Engineer: This site on a YbhB/YbcL family Raf kinase inhibitor-like protein from the Terrabacteria group is mostly loops, mixing tryptophans and prolines with acidic and basic residues. How does a 77-residue minibinder suit both oily and charged patches?

Target: MNEVPENAAAEKELTGVEGTRPWTLTSPAFESGDTIPAKYTEDGEDVSPPLTFADLPPDTAELALICHDPDAPREGGWTHWVVYGMDPSLQGLPEAIPSDERVEEPALIQGENSWGETGYGGPAPPPGKPHRYQFTLYALSERLNLDPGVTKDELEAAVEGRIIGQAMLEGLYGR

Starting binder: QRGKKETIKLRYRNKNGIERVAVADLVKEGDDYILEVFARNEDDAESILRENEEELMRFLRERARRAKGERRLVVII

Folding the sequences together gives this model.
Amino acid sequence: MNEVPENAAAEKELTGVEGTRPWTLTSPAFESGDTIPAKYTEDGEDVSPPLTFADLPPDTAELALICHDPDAPREGGWTHWVVYGMDPSLQGLPEAIPSDERVEEPALIQGENSWGETGYGGPAPPPGKPHRYQFTLYALSERLNLDPGVTKDELEAAVEGRIIGQAMLEGLYGR
Amino acid sequence: QRGKKETIKLRYRNKNGIERVAVADLVKEGDDYILEVFARNEDDAESILRENEEELMRFLRERARRAKGERRLVVII
């Protein structure tokens, strides 16, 4: 029984109301659960991987992203990338985002990784079991208005109470 | 009983001449103070220590002046 209000029904299902909407963070370079190509690690070009954002929650005002290795030997893990100030109209990020505090194309702001540097630093795990590298994308209900250079912990404090969606892409890398 | 007290940043040049930053955590573990230096690999560990060990040891002595246990510097790769 295909009913008349096709636009209304489609819009209702597509919006995914109440934070249960299936939205995704993916990469054209690797699948979640797979090995991150060496290009995006210290064993290769050490540049950020390309990312694709799909089906963001309605009313998203800003996107933020953290890449974090919870398996690193440092208490609290090792943060590889802190990104914020991204407009929700972005469909993703190209590979090799430059290490600038403010990037204009695409427009974004970068914080400090666990090496104390701006931008992305690729996997460099010690020999042994592969580590998990978790890219978490946050959809935020309002803009943060943060200066560049914040850490993972500072970003997490700033987003508290503003998260209306999260998605994770997890890659593995071992030596 | 283990707790991080302070983090410091260190500059060094890797074997290819590229300027990098390393971090070290001062951690209290029981009565001991441990300065944990995080290095990307063995070559970088050598460079970090060659350029910064004296500063790291001074920092450890100053911050752990009244330690009841040991004061140690370790490199974690």
């Amino acid at each position: 029984m295909n009913e008349v209000p096709e636009n209304a029904a489609a819009e209702k299902e597509l919006t995914g109301v109440e934070g249960t909407r299936p939205w995704t963070l993916t990469s054209p370079a690797f699948e979640s659960g797979d090995t991150i190509p060496a290009k995006y690690t210290e064993d290769g070009e050490d540049v950020s991987p390309p990312l694709t954002f799909a089906d963001l929650p309605p009313d998203t005002a800003e996107l933020a992203l953290i890449c974090h290795d919870p398996d690193a030997p440092r208490e609290g893990g090792w943060t590889h990338w802190v990104v914020y100030g991204m407009d929700p109209s972005l469909q993703g990020l190209p590979e090799a985002i430059p290490s600038d505090e403010r990037v204009e194309e695409p427009a974004l702001i970068q914080g400090e990784n666990s090496w104390g540097e701006t931008g992305y630093g690729g996997p460099a795990p010690p020999p042994g079991k592969p580590h998990r590298y978790q890219f978490t994308l946050y959809a935020l209900s309002e803009r943060l208005n943060l200066d560049p250079g914040v850490t993972k912990d500072e970003l997490e404090a700033a987003v508290e109470g503003r998260i209306i969606g999260q998605a994770m892409l997890e890659g593995l890398y071992g030596r | 009983q283990r707790g991080k007290k302070e983090t410091i940043k260190l500059r060094y040049r890797n074997k290819n001449g590229i300027e990098r930053v390393a971090v070290a955590d001062l951690v209290k573990e029981g009565d001991d103070y441990i300065l944990e230096v995080f290095a990307r690999n063995e070559d970088d560990a050598e460079s970090i220590l060659r350029e910064n060990e004296e500063e790291l040891m001074r920092f450890l002595r100053e911050r752990a002046r009244r330690a009841k246990g040991e004061r140690r510097l370790v490199v974690i790769i």

Analyst: Every structure and effect here is computed, not measured. Initially, the binder's V21, V23, F38 and I76 supply nonpolar contacts, while K9, D25 and R40 form salt bridges with target E112, R74 and the E42/E117 pair, respectively. Each variant is built on, and compared with, the best design so far.

Engineer: Which way does R2Y/R20Y/D25Q/I76M shift affinity?

Analyst: Downward; affinity likely drops, and the variant cannot be placed reliably. Neutral Q25, on binder strand 2, cannot keep the salt bridge to target R74, and M76 replaces the isoleucine against target P73. Either could matter, but four edits share the blame.

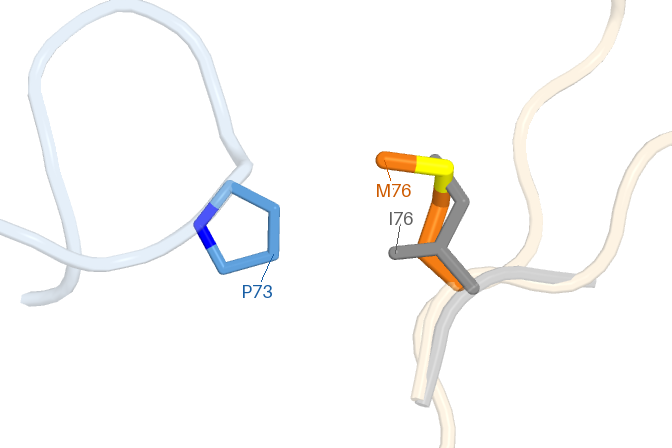
I76M laid onto the earlier pose near target P73, with the old side chain gray, the new one orange and target residues blue. The close-ups each come from a single predicted structure, whose polar contacts are dashed; some don't hold up in repeat predictions, and the text doesn't count them.

Engineer: True or false: V23P strengthens binding.

Analyst: True, predicted binding improves, so the edit stays. On strand 2, proline keeps valine's contacts with target W78 and W115 and also reaches R74. Its compact ring plausibly sits well against the flat tryptophans.

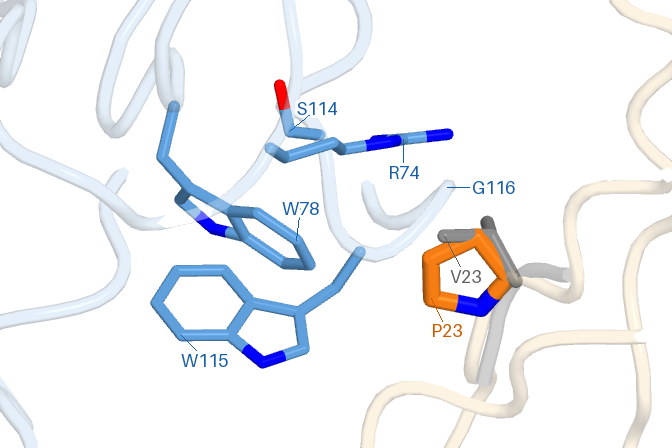
V23P with target R74, W78 and W115.

Engineer: I'm tempted to drop R20E/A22G/D25P/R40H. Would I miss a better binder?

Analyst: No, drop it; predicted binding falls sharply, with no dependable placement. The edits remove the charges that paired binder D25 with target R74 and binder R40 with E42 and E117. Glycine and proline may also unsettle strand 2.

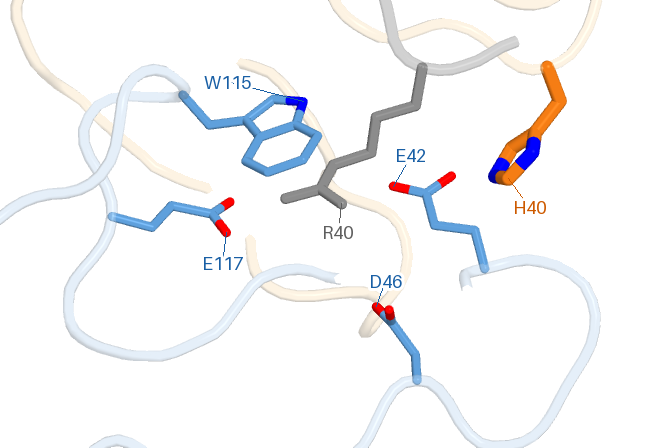
R40H laid onto the earlier pose near target E42, W115 and E117.

Engineer: Where does R40W alone send affinity?

Analyst: Far downward in the prediction, leaving the binding mode uncertain. From its loop, the binder's arginine lay against target W115 while bridging to E42 and E117. Tryptophan offers bulk without charge, which probably suits those two acids poorly.

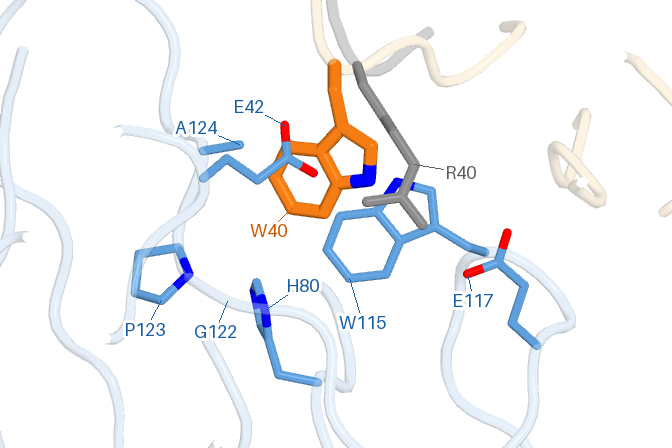
R40W laid onto the earlier pose near target E42, W115 and E117.

Engineer: True or false: V21R/I77A tightens binding.

Analyst: True, predicted binding improves greatly, and both edits carry forward. R21 keeps strand 2's backbone hydrogen bond to target E117. At the binder's end, I77 only grazed target P126, whereas A77 nestles against W78 and W115. Binder R20 gains a salt bridge to target E42, and R40 a backbone hydrogen bond to target R175. The smaller end residue may allow closer seating, but this variant cannot separate the edits.

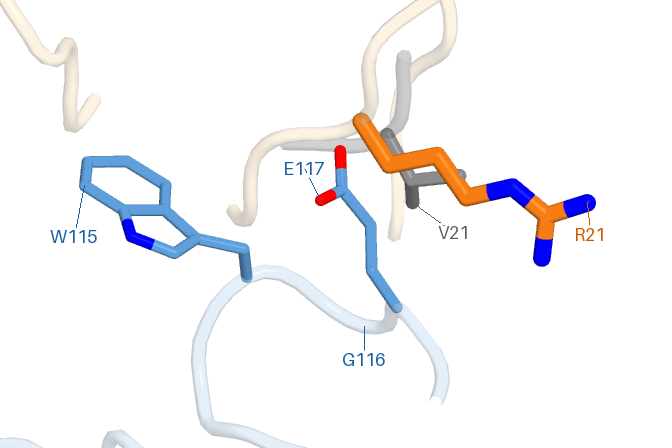
V21R with target W115, G116 and E117.

Engineer: Would skipping G3E/K4R/A22T/P23V cost me a better binder?

Analyst: Yes, keep it; it is predicted to bind better and becomes the best design so far. T22 still lies against target W115 and adds a backbone-to-backbone hydrogen bond with it, perhaps because threonine favors an extended strand. On strand 1, R4 reaches the backbone of target E75, despite the like-charged R74 nearby, while E3 makes no lasting contact. Restoring V23 narrows its contacts to target W78, and binder R20 now pairs with E117. The credit is shared.

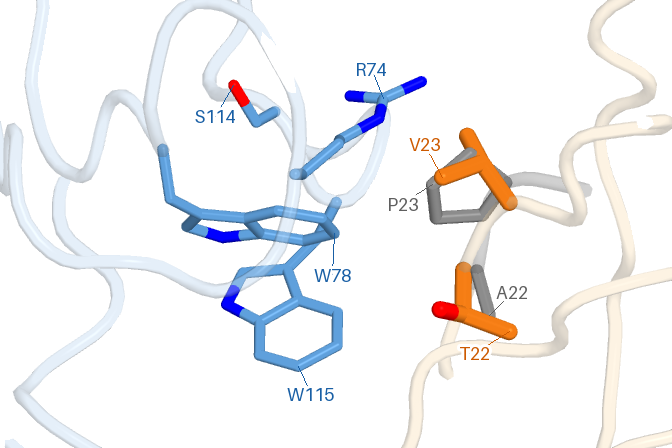
P23V and A22T with target R74, W78 and W115.

Engineer: Predict the direction for R4W/E19R/R20V/N41V.

Analyst: Steeply downward; affinity likely drops, and no trustworthy complex emerges. W4 replaces the arginine bonded to target E75, and V20 cannot form a salt bridge with E117. Binder E19 and N41 had little contact, so the lost arginines are suspects, though neither is isolated.

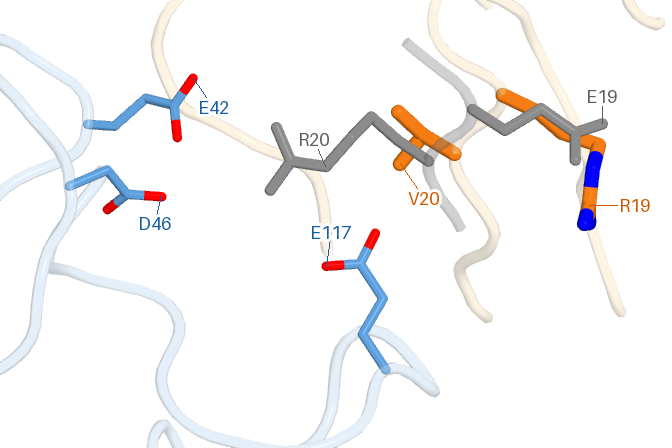
R20V and E19R laid onto the earlier pose near target E42, D46 and E117.

Engineer: True or false: T22S/S47A/M57E/A77I strengthens binding.

Analyst: False; predicted binding weakens. S22 still touches target W115 but loses the backbone hydrogen bond, and binder R40 loses its bond to target R175. I77 only brushes target P126, and helix positions 47 and 57 stay clear of the target. Serine's weaker strand preference may contribute.

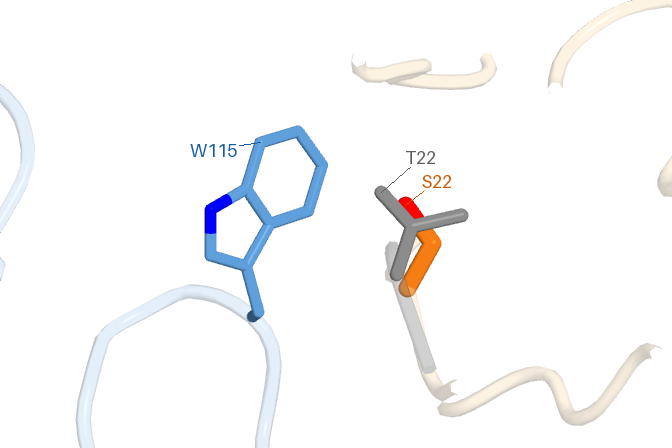
T22S with target W115.

Engineer: Can I leave out A39W without missing an improvement?

Analyst: Yes, drop it; modelled binding declines. On strand 3, alanine lightly touched target W115, while tryptophan skims P127 and R175. Binder N41 gains hydrogen bonds to target E42 and R175, but T22 loses its packing against W115. The bulk may shift the fit at a cost those bonds don't repay.

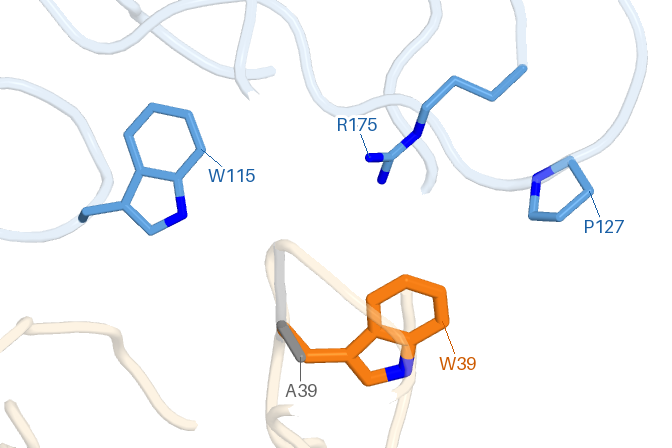
A39W with target W115, P127 and R175.

Engineer: Which direction does R21A take affinity?

Analyst: Neither; affinity is likely about the same, so the best design so far stands. Alanine loses arginine's hydrogen bond and packing with target G116, and binder R20's salt bridge goes too. Yet position 21 keeps its backbone bond and contact with target E117, suggesting that the long side chain is dispensable.

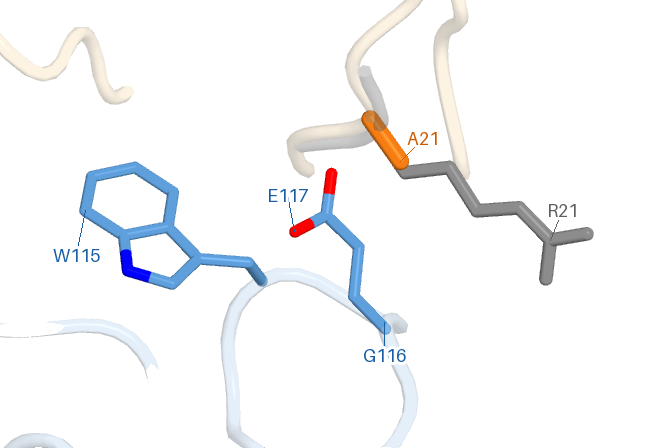
R21A with target W115, G116 and E117.

Engineer: True or false: F38H improves binding.

Analyst: False; binding is expected to weaken. Both rings reach from strand 3 to target R74 and W78, so the contacts alone don't explain it. Smaller, more polar histidine probably makes a poorer partner for the tryptophan and for arginine's flat charged group.

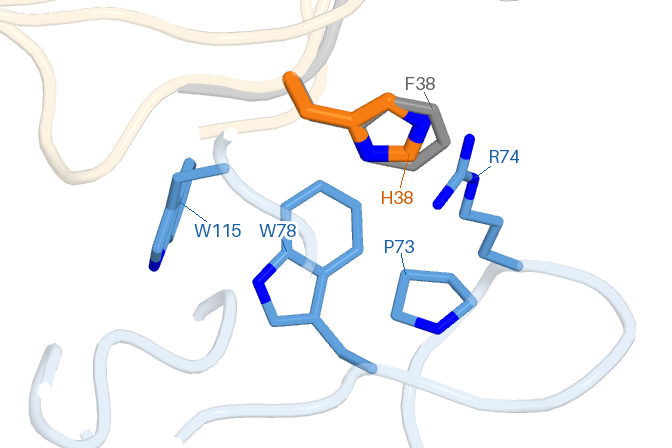
F38H with target P73, R74, W78 and W115.

Engineer: I'm inclined to cut A39F/I76W. Would I lose a better binder?

Analyst: No; predicted binding declines. Binder A39 grazed target W115, and I76, on strand 4, grazed P73 and P126. Neither aromatic replacement holds a contact, so the added bulk apparently buys no interface.

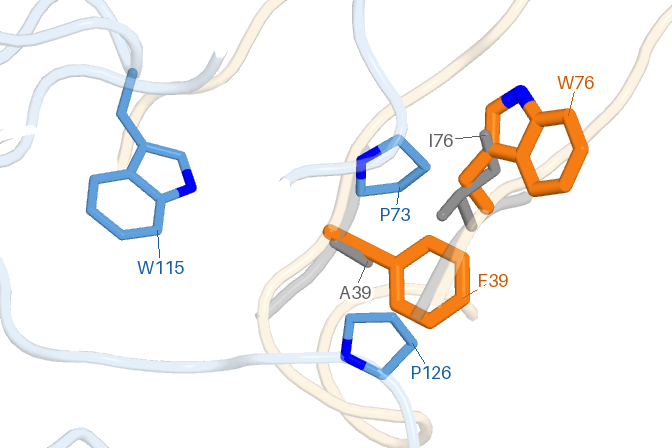
I76W and A39F with target P73, W115 and P126.

Engineer: How does affinity move with R21A/A77I?

Analyst: Downward; it likely drops. A21 again keeps its backbone bond to target E117, and binder R20 again loses its salt bridge. Since R21A alone was roughly neutral, A77I is the likely cause, hinting that I77A drove the earlier gain. The contacts say little about why: alanine brushes target P126 and P127, isoleucine only P126.

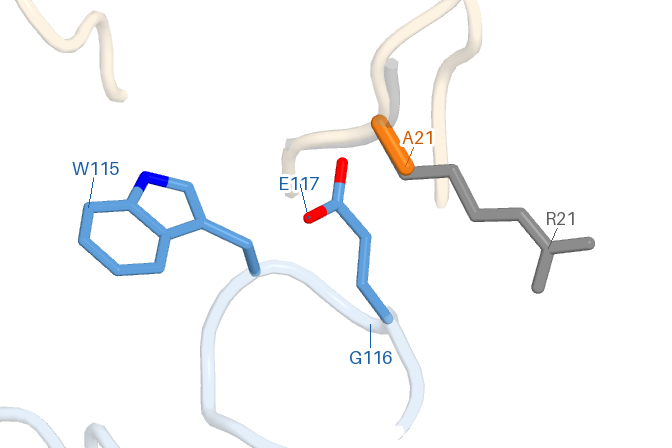
R21A with target W115, G116 and E117.

Engineer: True or false: K9F/D25S/F38D/R40A strengthens binding.

Analyst: False; predicted binding is far weaker, and the model cannot settle on a placement. Binder K9, D25 and R40 lose the charges that paired with target E112, R74, E42 and E117, while an acid replaces the ring against W78. Individual costs cannot be separated.

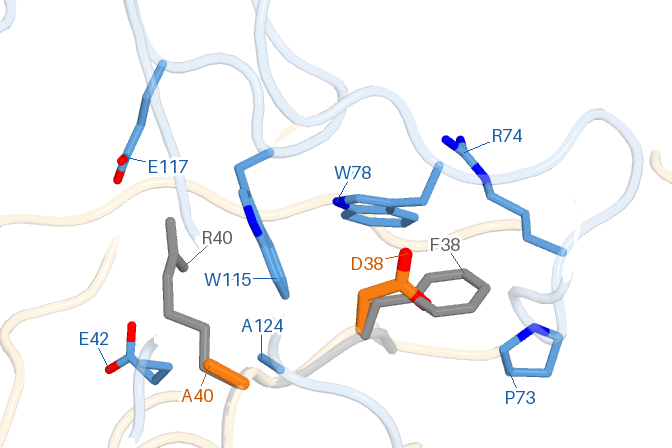
R40A and F38D laid onto the earlier pose near target E42, R74, W78, W115 and E117.

Engineer: If I discard R4K/T22A, do I miss a better binder?

Analyst: No, drop it; computed binding declines. K4 remains near the like-charged target R74 without arginine's compensating hydrogen bond to E75. A22 loses the backbone bond to target W115 and makes only glancing contact, and binder R20's salt bridge disappears. Either reversal could be responsible.

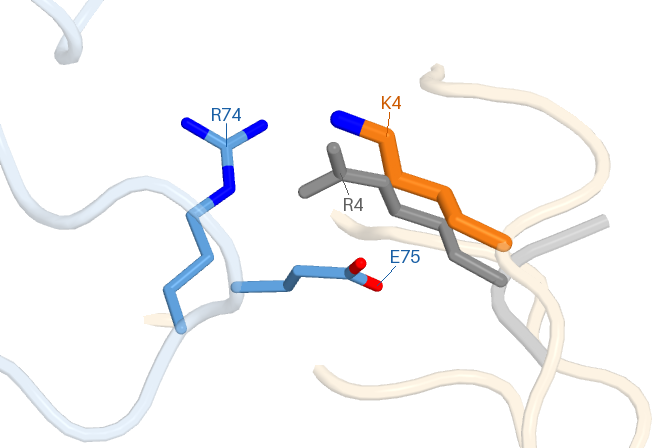
R4K with target R74 and E75.

Engineer: Which way does E19D/R21D/V23I/D25E move affinity?

Analyst: Downward; it likely drops, despite added packing from binder residues 75 to 77. I23 keeps contact with target W78, E25 keeps the salt bridge to R74, and D19 stays out of contact. D21 retains its backbone bond but puts a negative charge beside target E117, a plausible though unisolated cause.

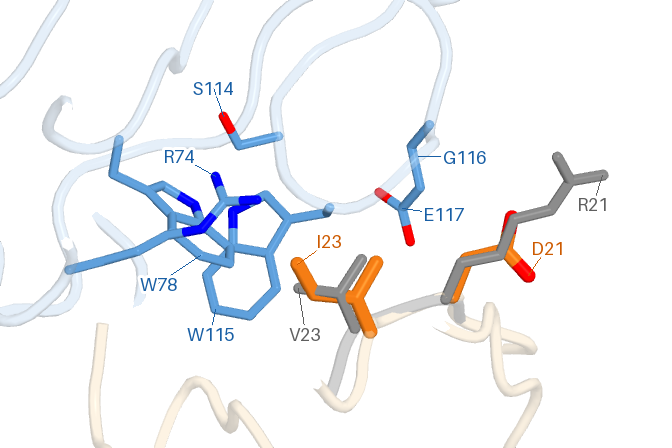
R21D and V23I with target W78, W115 and E117.

Engineer: Which design comes out best overall, and what does this target want?

Analyst: The one carrying G3E/K4R/V21R/A22T/I77A, predicted to bind far better than the start through a confidently modelled interface.

Final binder: QRERKETIKLRYRNKNGIERRTVADLVKEGDDYILEVFARNEDDAESILRENEEELMRFLRERARRAKGERRLVVIA

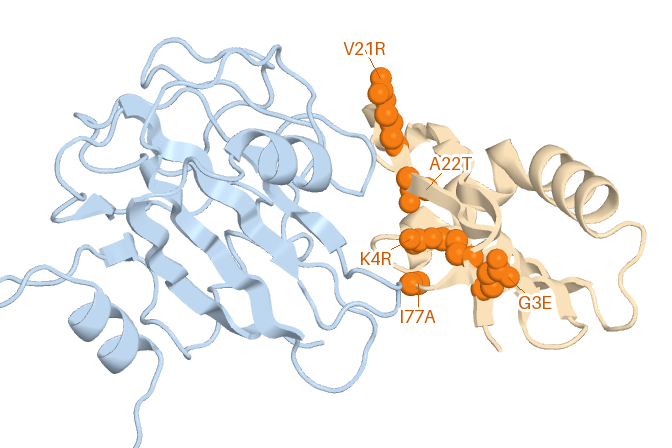
The whole final complex, with the target pale blue, the binder pale orange and side chains that differ from the start as orange spheres.

Analyst: The predictions favor a binder whose strand 2 makes backbone hydrogen bonds to target W115 and E117, with threonine at 22 and either arginine or alanine at 21. Target W78 suits phenylalanine at binder position 38 and a compact nonpolar residue at 23. Position 77 appears to do best small.

Around that core, they favor matched charges, most clearly binder R40 between target E42 and E117. Binder K9 to E112, R20 to E117, an acid at 25 to R74, and R4's hydrogen bond to E75 complete the set, though none was edited alone. They disfavor replacing R40, histidine at 38 and bulky aromatics at 39, and, less certainly, an acid at 21 or tryptophan at 76.